A minibinder against a Flavobacterium response regulator

The starting design is a helical protein of 94 residues that lays its first two helices against a response regulator from Flavobacterium, or possibly one domain of it.

Target sequence: MKTPFKQIMIIDDNPVDLYIGSRMIINNLFAEKVNECSSASEALQFLQNNQDDPEKLPQVIFVDIYMPEMSGFDFMDQYAMLPPSLKNHCRVYILSSSIDDTDIVRSQVDPNTGVFLVKPITKEFLDRIADGTY

Starting design: MTEQEFLRYLRRIGYIVRNIDPEDQEPQLELVFEFLDRLLDGIDADSDEVRDAKRVYARLVDDDGPKPDVKEAIEDLLEAADEDFRRRRRRRRR

Predicted complex (target, then binder):
Amino acid sequence: MKTPFKQIMIIDDNPVDLYIGSRMIINNLFAEKVNECSSASEALQFLQNNQDDPEKLPQVIFVDIYMPEMSGFDFMDQYAMLPPSLKNHCRVYILSSSIDDTDIVRSQVDPNTGVFLVKPITKEFLDRIADGTY
Amino acid sequence: MTEQEFLRYLRRIGYIVRNIDPEDQEPQLELVFEFLDRLLDGIDADSDEVRDAKRVYARLVDDDGPKPDVKEAIEDLLEAADEDFRRRRRRRRR
């Protein structure tokens, strides 16, 4: 089975959104594997532990904005400090529940490290990432 | 999982179903039902509200009965389990 990506990561504290997003990714043949992280801390630990092993690193990261303890904004701040070799391997998409959140995210996000999009993750959304539009 | 966690997830499902893209509806609804099965199997609480929600869900997935509109069925689950939802639904219907 051929997919545009081998491994992606979803970061969201809500198991409903994690499940639906993960299954949409697999069922639409977007990636071979999905690494589900229920917190930004879990995700950062994984990235740090595997920064020297490109085969374990995700090629795409979806991160929710509003999470307890460490927000998607906090994640991006920590992600920015990771080695460039890791960041060159990954693209980050910041997920928002509404259009108003996208305006706020745009004002705070480094244009080289993230693109923000509105939930839910859909087939059209995944197709646009895969063809380079997003 | 606690009753508060259960209600949080059920409310999120309600939001998703109310805002689902009609053009991509069927795949997302399938996943919603898969997750609902997991929620109802995983709830630790045994309140009247949880038991009522399980009864509503059992009717919803009954192979022998007519299949209701999914959005209405999720609203019935929320009404069984969530007092705040019941109050808002009654206001809209008056």

The binder's first helix sets Y9, R12 and I13 around the target's V16, with R12 forming a salt bridge to target D17. From the second helix, Q28, L31 and F35 cover a largely nonpolar strip of the target running from P15 to M24, while E34 and R38 meet target Y19. All structures and binding outcomes here come from computation, not from measurement. Each trial is compared with the parent, meaning the best design up to that point.

Trial 1. The changes are P to I at position 27, in the second helix, and V to E at position 56, in the third. The proline only grazes target M24, and the valine has no regular contact with the target. Predicted binding is improved, and this design becomes the parent. The new I27 rests against target M24, while E56 stays out of the interface. A nonpolar side chain beside a methionine is the likely benefit, perhaps with a steadier helix, though the two changes are not separated.

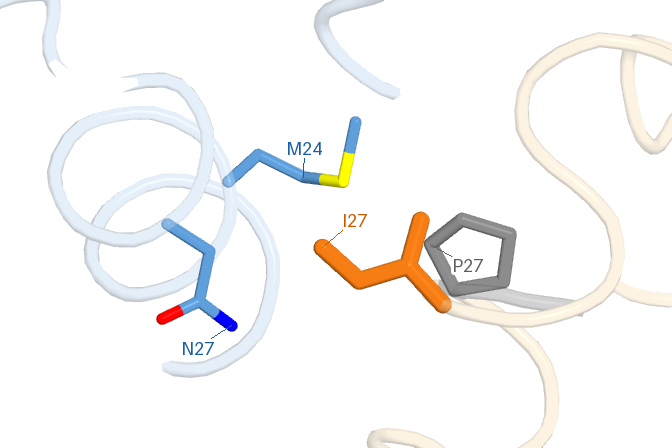
P to I at binder position 27, with the old side chain in gray, the new one in orange and the target's M24 and N27 in blue. Only one of the repeated predictions is pictured each time, with dashes for its possible hydrogen bonds; only those that persist from model to model count as bonds in the text.

Trial 2. Next comes R to Q at position 12. In the parent, the arginine lies against target V16 and D17 and forms a salt bridge with the latter, although it is also near the positive target K119. Predicted binding is sharply reduced, and the complex cannot be modelled reliably. Glutamine is shorter and neutral, so the pairing with target D17 probably matters more than any repulsion from the lysine.

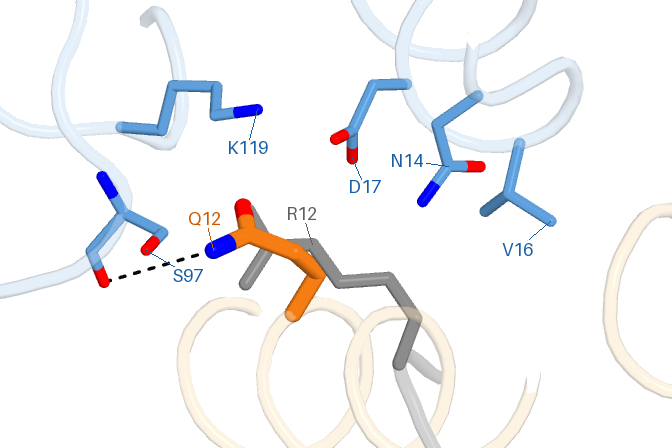
R to Q at binder position 12, with target N14, V16, D17, S97 and K119.

Trial 3. This trial combines L to A at position 31 with L to F at position 39, both in the second helix. L31 touches target Y19, I20, R23 and M24, whereas L39 makes no lasting contact. The pair improves predicted binding and is carried forward. A31 keeps all those neighbours except M24, and F39 does not engage the target. Elsewhere, binder R8 reaches target N14 and binder E23 reaches target K123, while binder Q28 leaves target P120. The smaller residue may let the helix settle more comfortably, but F39 could also contribute from within the binder.

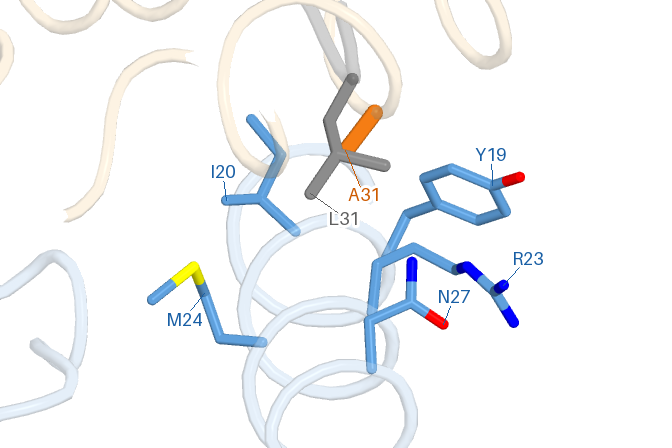
L to A at binder position 31, with target Y19, I20, R23, M24 and N27.

Trial 4. Two acids in the second helix are replaced: E to H at position 23 and E to M at position 34. The first forms a salt bridge with target K123, and the second lies against target Y19 and hydrogen-bonds to it. The result is a large reduction in predicted binding. H23 loses hold of the target, and M34 touches the tyrosine without the hydrogen bond, which binder E30 now supplies. Binder R12 and I13 also slip off target V16. Losing either acid's polar interaction could be responsible.

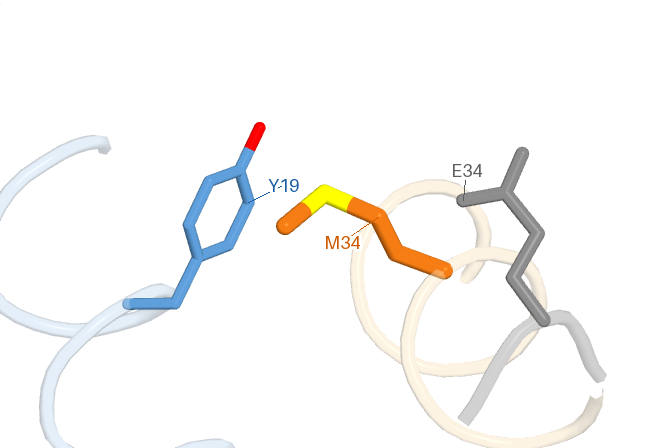
E to M at binder position 34, with target Y19 and the old binder superposed on the new pose.

Trial 5. Here the changes are R to H at position 12 and F to W at position 35. The arginine pairs with target D17, and the phenylalanine covers target P15, V16 and Y19. Predicted binding is reduced. H12 hydrogen-bonds to target N14 and D17 but forms no salt bridge, and W35 no longer touches target P15. Binder R8 also loses its salt bridge to target D13. Hydrogen bonds may only partly replace the charge at position 12, though the bulkier tryptophan may share the blame.

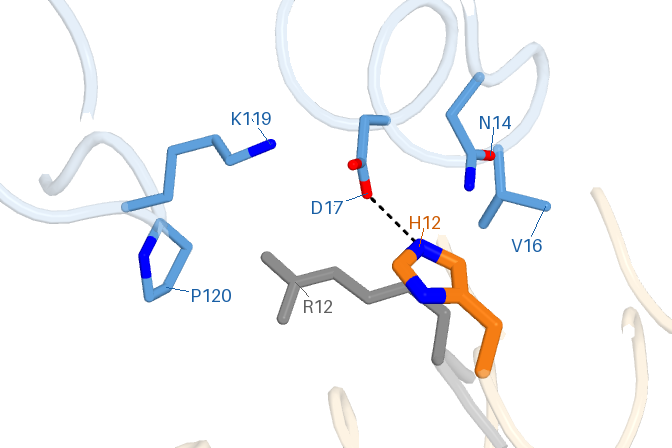
R to H at binder position 12, with target N14, V16, D17, K119 and P120.

Trial 6. R to M at position 12 is paired with E to Y at position 34, changing the partners of target D17 and Y19 respectively. Predicted binding is greatly reduced, with no dependable placement of the binder. Methionine offers a long chain but no charge, which fits the earlier results at position 12. The tyrosine's own effect cannot be told apart.

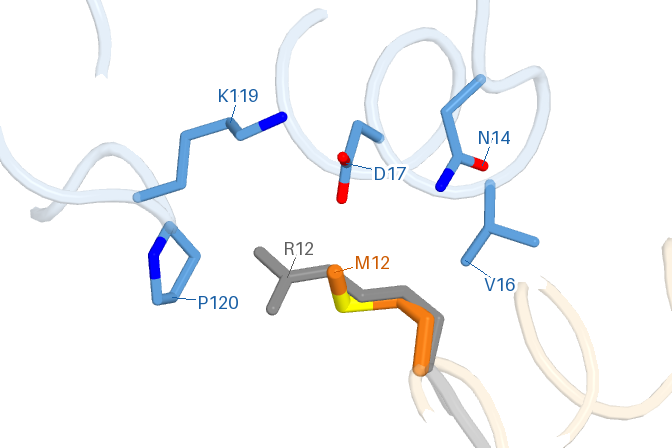
R to M at binder position 12, with target N14, V16, D17, K119 and P120.

Trial 7. The changes are D to P at position 24 and F to Y at position 35. The aspartate, early in the second helix, touches target M24 and T122 and hydrogen-bonds to the backbone of target K123. The phenylalanine sits over target P15, V16 and Y19. Again predicted binding is strongly reduced, and the modelled arrangement is uncertain. Proline cannot reproduce the aspartate's side-chain hydrogen bond, and tyrosine brings a hydroxyl to a mostly nonpolar patch. Either could be costly.

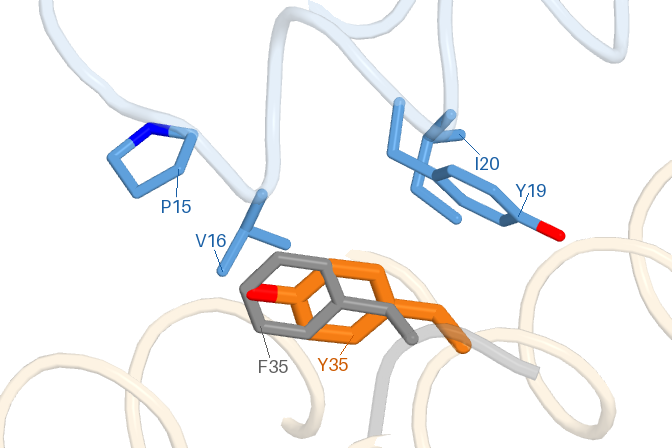
F to Y at binder position 35, with target P15, V16, Y19 and I20.

Trial 8. This variant carries R to E at position 8 and A to G at position 31. R8, in the first helix, forms a salt bridge with target D13 and touches target N14, while A31 nestles among target Y19, I20 and R23. Together they reduce predicted binding severely, leaving no trustworthy model of the complex. Both have a plausible cost: glutamate would face another acid, and glycine gives up the methyl contact and tends to loosen a helix.

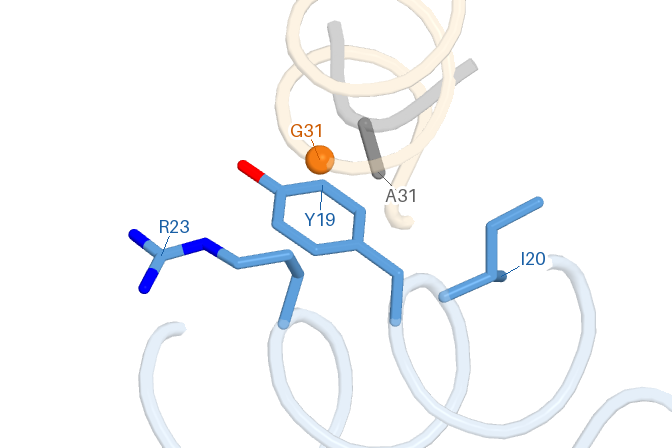
A to G at binder position 31, with target Y19, I20 and R23 and the variant superposed on the earlier design's pose.

Trial 9. Adjacent residues change, E to F at position 34 and F to V at position 35. Both originals touch target Y19, the glutamate with a hydrogen bond, and the phenylalanine also reaches target P15 and V16. Predicted binding is much reduced. F34 lies against the tyrosine but cannot keep that bond, and V35 touches only target V16 and Y19. The missing polar interaction may be the cause, or valine may be too short and too poor a helix former.

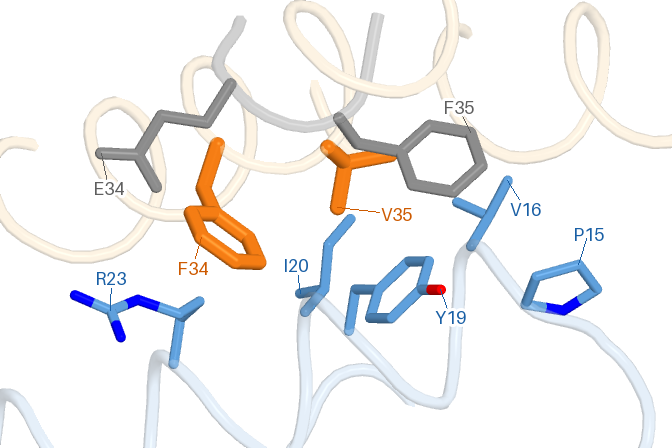
E to F at binder position 34 and F to V at position 35, with target P15, V16, Y19, I20 and R23.

Trial 10. The single change is I to W at position 13, where the first helix meets target V16. It brings a steep reduction in predicted binding, and no convincing complex emerges. The likely explanation is that the large indole has no room in a space that suits isoleucine.

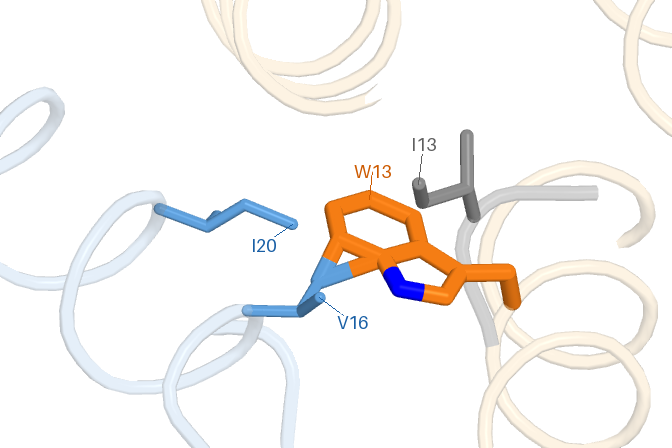
I to W at binder position 13, with target V16 and I20.

Trial 11. The change is R to F at position 38, farther along the second helix, where the arginine touches and hydrogen-bonds to target Y19. Predicted binding is reduced. The ring finds no stable partner, and the contacts of binder R8 with target N14 and binder E23 with target K123 loosen. A flexible polar side chain may suit this edge of the interface better than a hydrophobic one.

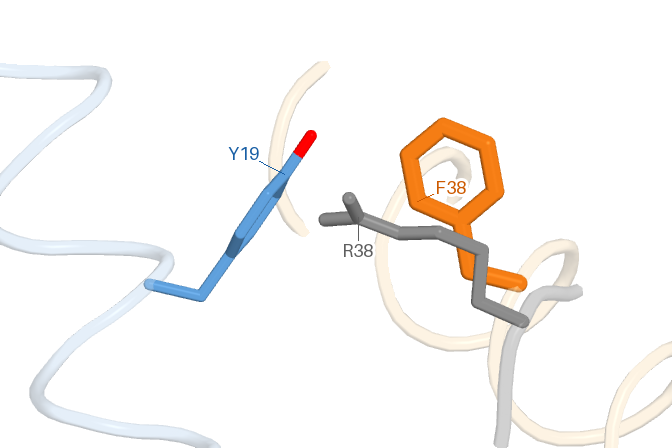
R to F at binder position 38, with target Y19.

Trial 12. Now the change is D to W at position 24, replacing the residue that touches target M24 and T122 and bonds to the backbone of target K123. Predicted binding is heavily reduced. The tryptophan does not engage the target, and binder E23 no longer lies against target K123. Binder Q28 gains a hydrogen bond to the backbone of target I121, evidently without making up the loss. The site appears to need a small hydrogen-bond acceptor.

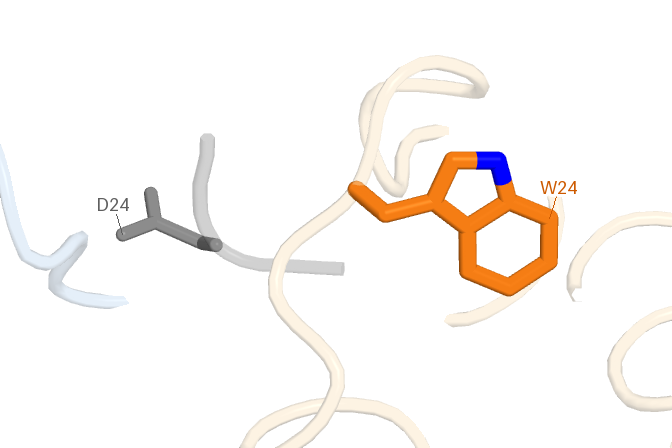
D to W at binder position 24, with the old binder superposed on the new pose and no target residue drawn.

Trial 13. The same aspartate, with its bond to the target's K123 backbone, is changed again, this time D to H at position 24. This too reduces predicted binding, though less than tryptophan does. H24 makes no persistent contact, while binder Y15 picks up a hydrogen bond to the backbone of target S97. Being polar is apparently not enough: aspartate's short reach and charge seem to fit this spot particularly well.

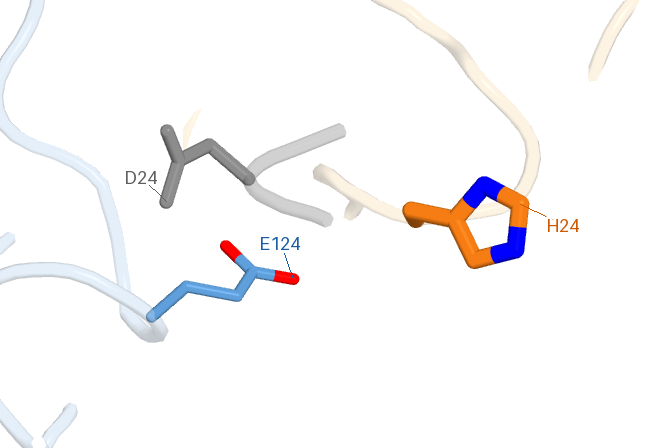
D to H at binder position 24, with target E124.

Trial 14. The change is F to L at position 35, on its own, where the ring covers target P15, V16 and Y19. Predicted binding is improved, making this the new parent. L35 gives up target P15 but gains I20. Binder I27 now reaches target R23, binder Q28 reaches target I20, and binder F39 reaches target V16, although binder R38 loses its hydrogen bond to target Y19. Leucine, slimmer than the aromatics and longer than valine, probably lets the whole helix seat more closely.

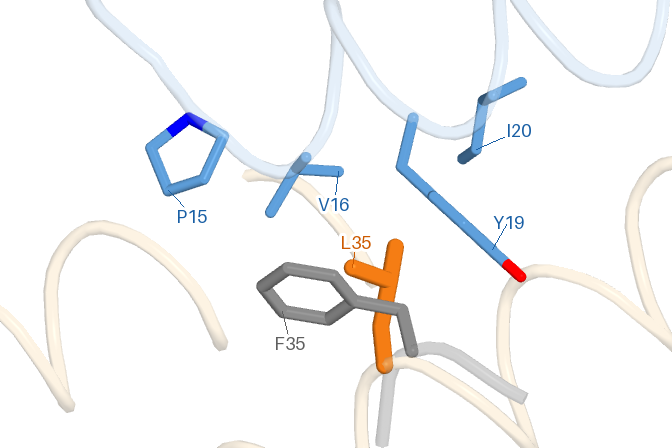
F to L at binder position 35, with target P15, V16, Y19 and I20.

Trial 15. Two changes fall in the first helix, I to Y at position 16 and N to R at position 19. The isoleucine touches target I20 and P120, and the asparagine has no consistent partner. Predicted binding is reduced by a wide margin. Y16 keeps those contacts, adds target V16 and hydrogen-bonds to target D17, while R19 stays unengaged. However, binder E23 loses its salt bridge to target K123, and binder D24 leaves target M24. The ring may displace the start of the second helix, though the arginine cannot be excluded as a cause.

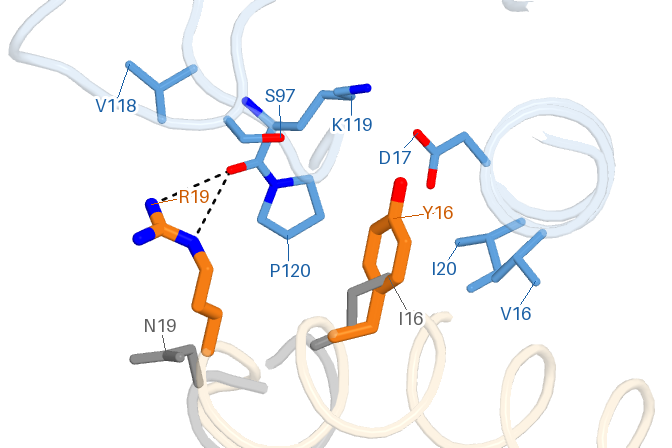
I to Y at binder position 16 and N to R at position 19, with target V16, D17, I20, S97, V118, K119 and P120.

Trial 16. I to F at position 16 is combined with E to L at position 23. The old residues touch target I20 and P120 and pair with target K123, respectively. The combination leaves predicted binding far reduced. F16 retains the isoleucine's partners, but L23 is out of contact, and binder I27, Q28 and A31 each lose part of their hold on the target helix. The lost salt bridge, crowding by the ring, or both could account for this.

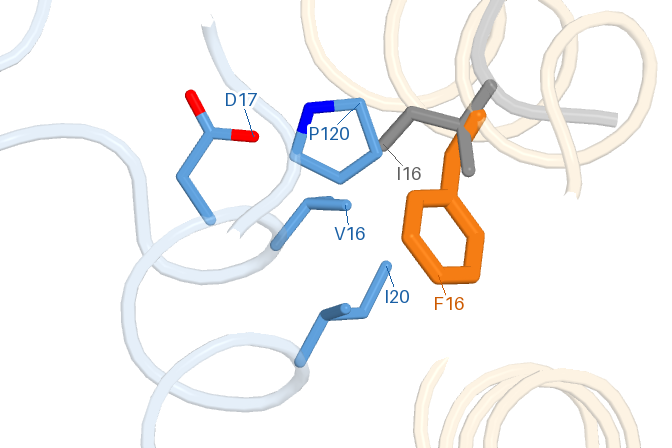
I to F at binder position 16, with target V16, D17, I20 and P120.

Trial 17. The changes are L to I at position 36, which has no regular target contact, and R to I at position 38, which in this parent only brushes target Y19. Predicted binding is reduced. I38 actually lies more firmly against the tyrosine and I36 stays uninvolved, so the contacts do not explain the result. Two beta-branched residues may weaken the helix.

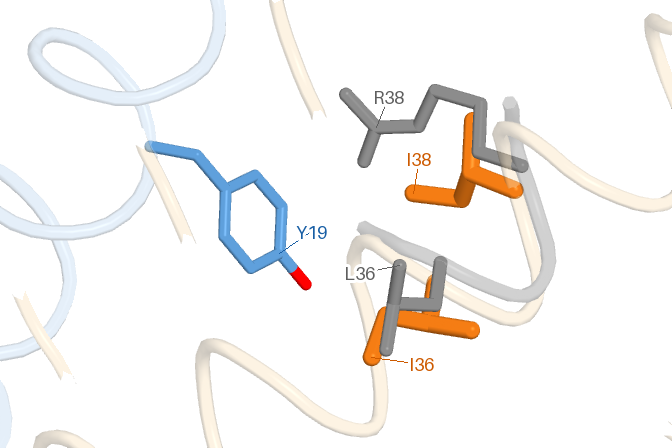
R to I at binder position 38 and L to I at position 36, with target Y19.

Trial 18. This trial makes Y to H at position 9 and I to L at position 16. The tyrosine rests on target P15 and V16, and the isoleucine on target I20 and P120. A large reduction in predicted binding follows. H9 keeps its neighbours, but L16 loses target I20, as does binder Q28, and the salt bridge from binder E23 to target K123 breaks. Isoleucine's exact shape may matter, although the more polar histidine could also be at fault.

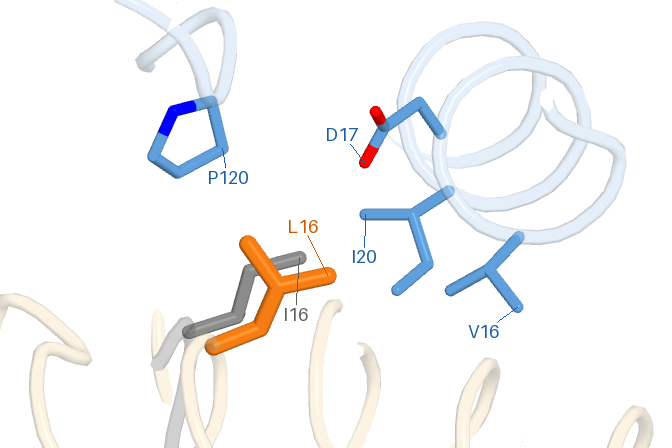
I to L at binder position 16, with target V16, D17, I20 and P120.

The best design overall is that of trial 14. It carries P to I at position 27, L to A at position 31, F to L at position 35, L to F at position 39 and V to E at position 56. Its predicted binding is greatly improved over the start, and its interface is modelled with confidence.

Final design: MTEQEFLRYLRRIGYIVRNIDPEDQEIQLEAVFELLDRFLDGIDADSDEVRDAKREYARLVDDDGPKPDVKEAIEDLLEAADEDFRRRRRRRRR

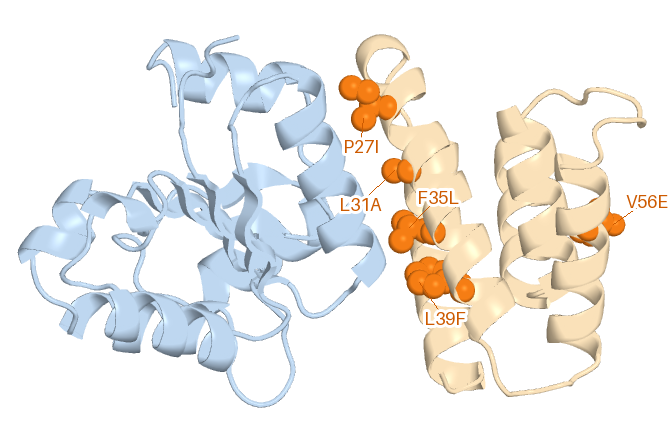
The whole final complex, with the target in pale blue, the binder in pale orange and side chains that differ from the start as orange spheres.

The predictions favor a closely fitted nonpolar centre over the target's V16, Y19, I20 and M24. On the binder this means Y9, I13 and I16 in the first helix, and I27, a small A31 and a medium-sized L35 in the second, with F39 beside them. Of these, the preferences for leucine over phenylalanine at 35 and isoleucine over tryptophan at 13 rest on single changes.

Around that centre, the predictions favor specific polar partners. The clearest are binder R12 for target D17 and binder D24 for the backbone of target K123. Binder R8 for target D13, E23 for target K123 and E34 for target Y19 and R23 also look worth keeping, though they are only changed in pairs. In the final model, binder E30 pairs with target R23 as well, and position 38 fares best as arginine. The things to avoid, on these predictions, are neutralizing or reversing those charges, putting large rings at binder positions 13, 16, 24 or 35, and probably shrinking position 31 to glycine.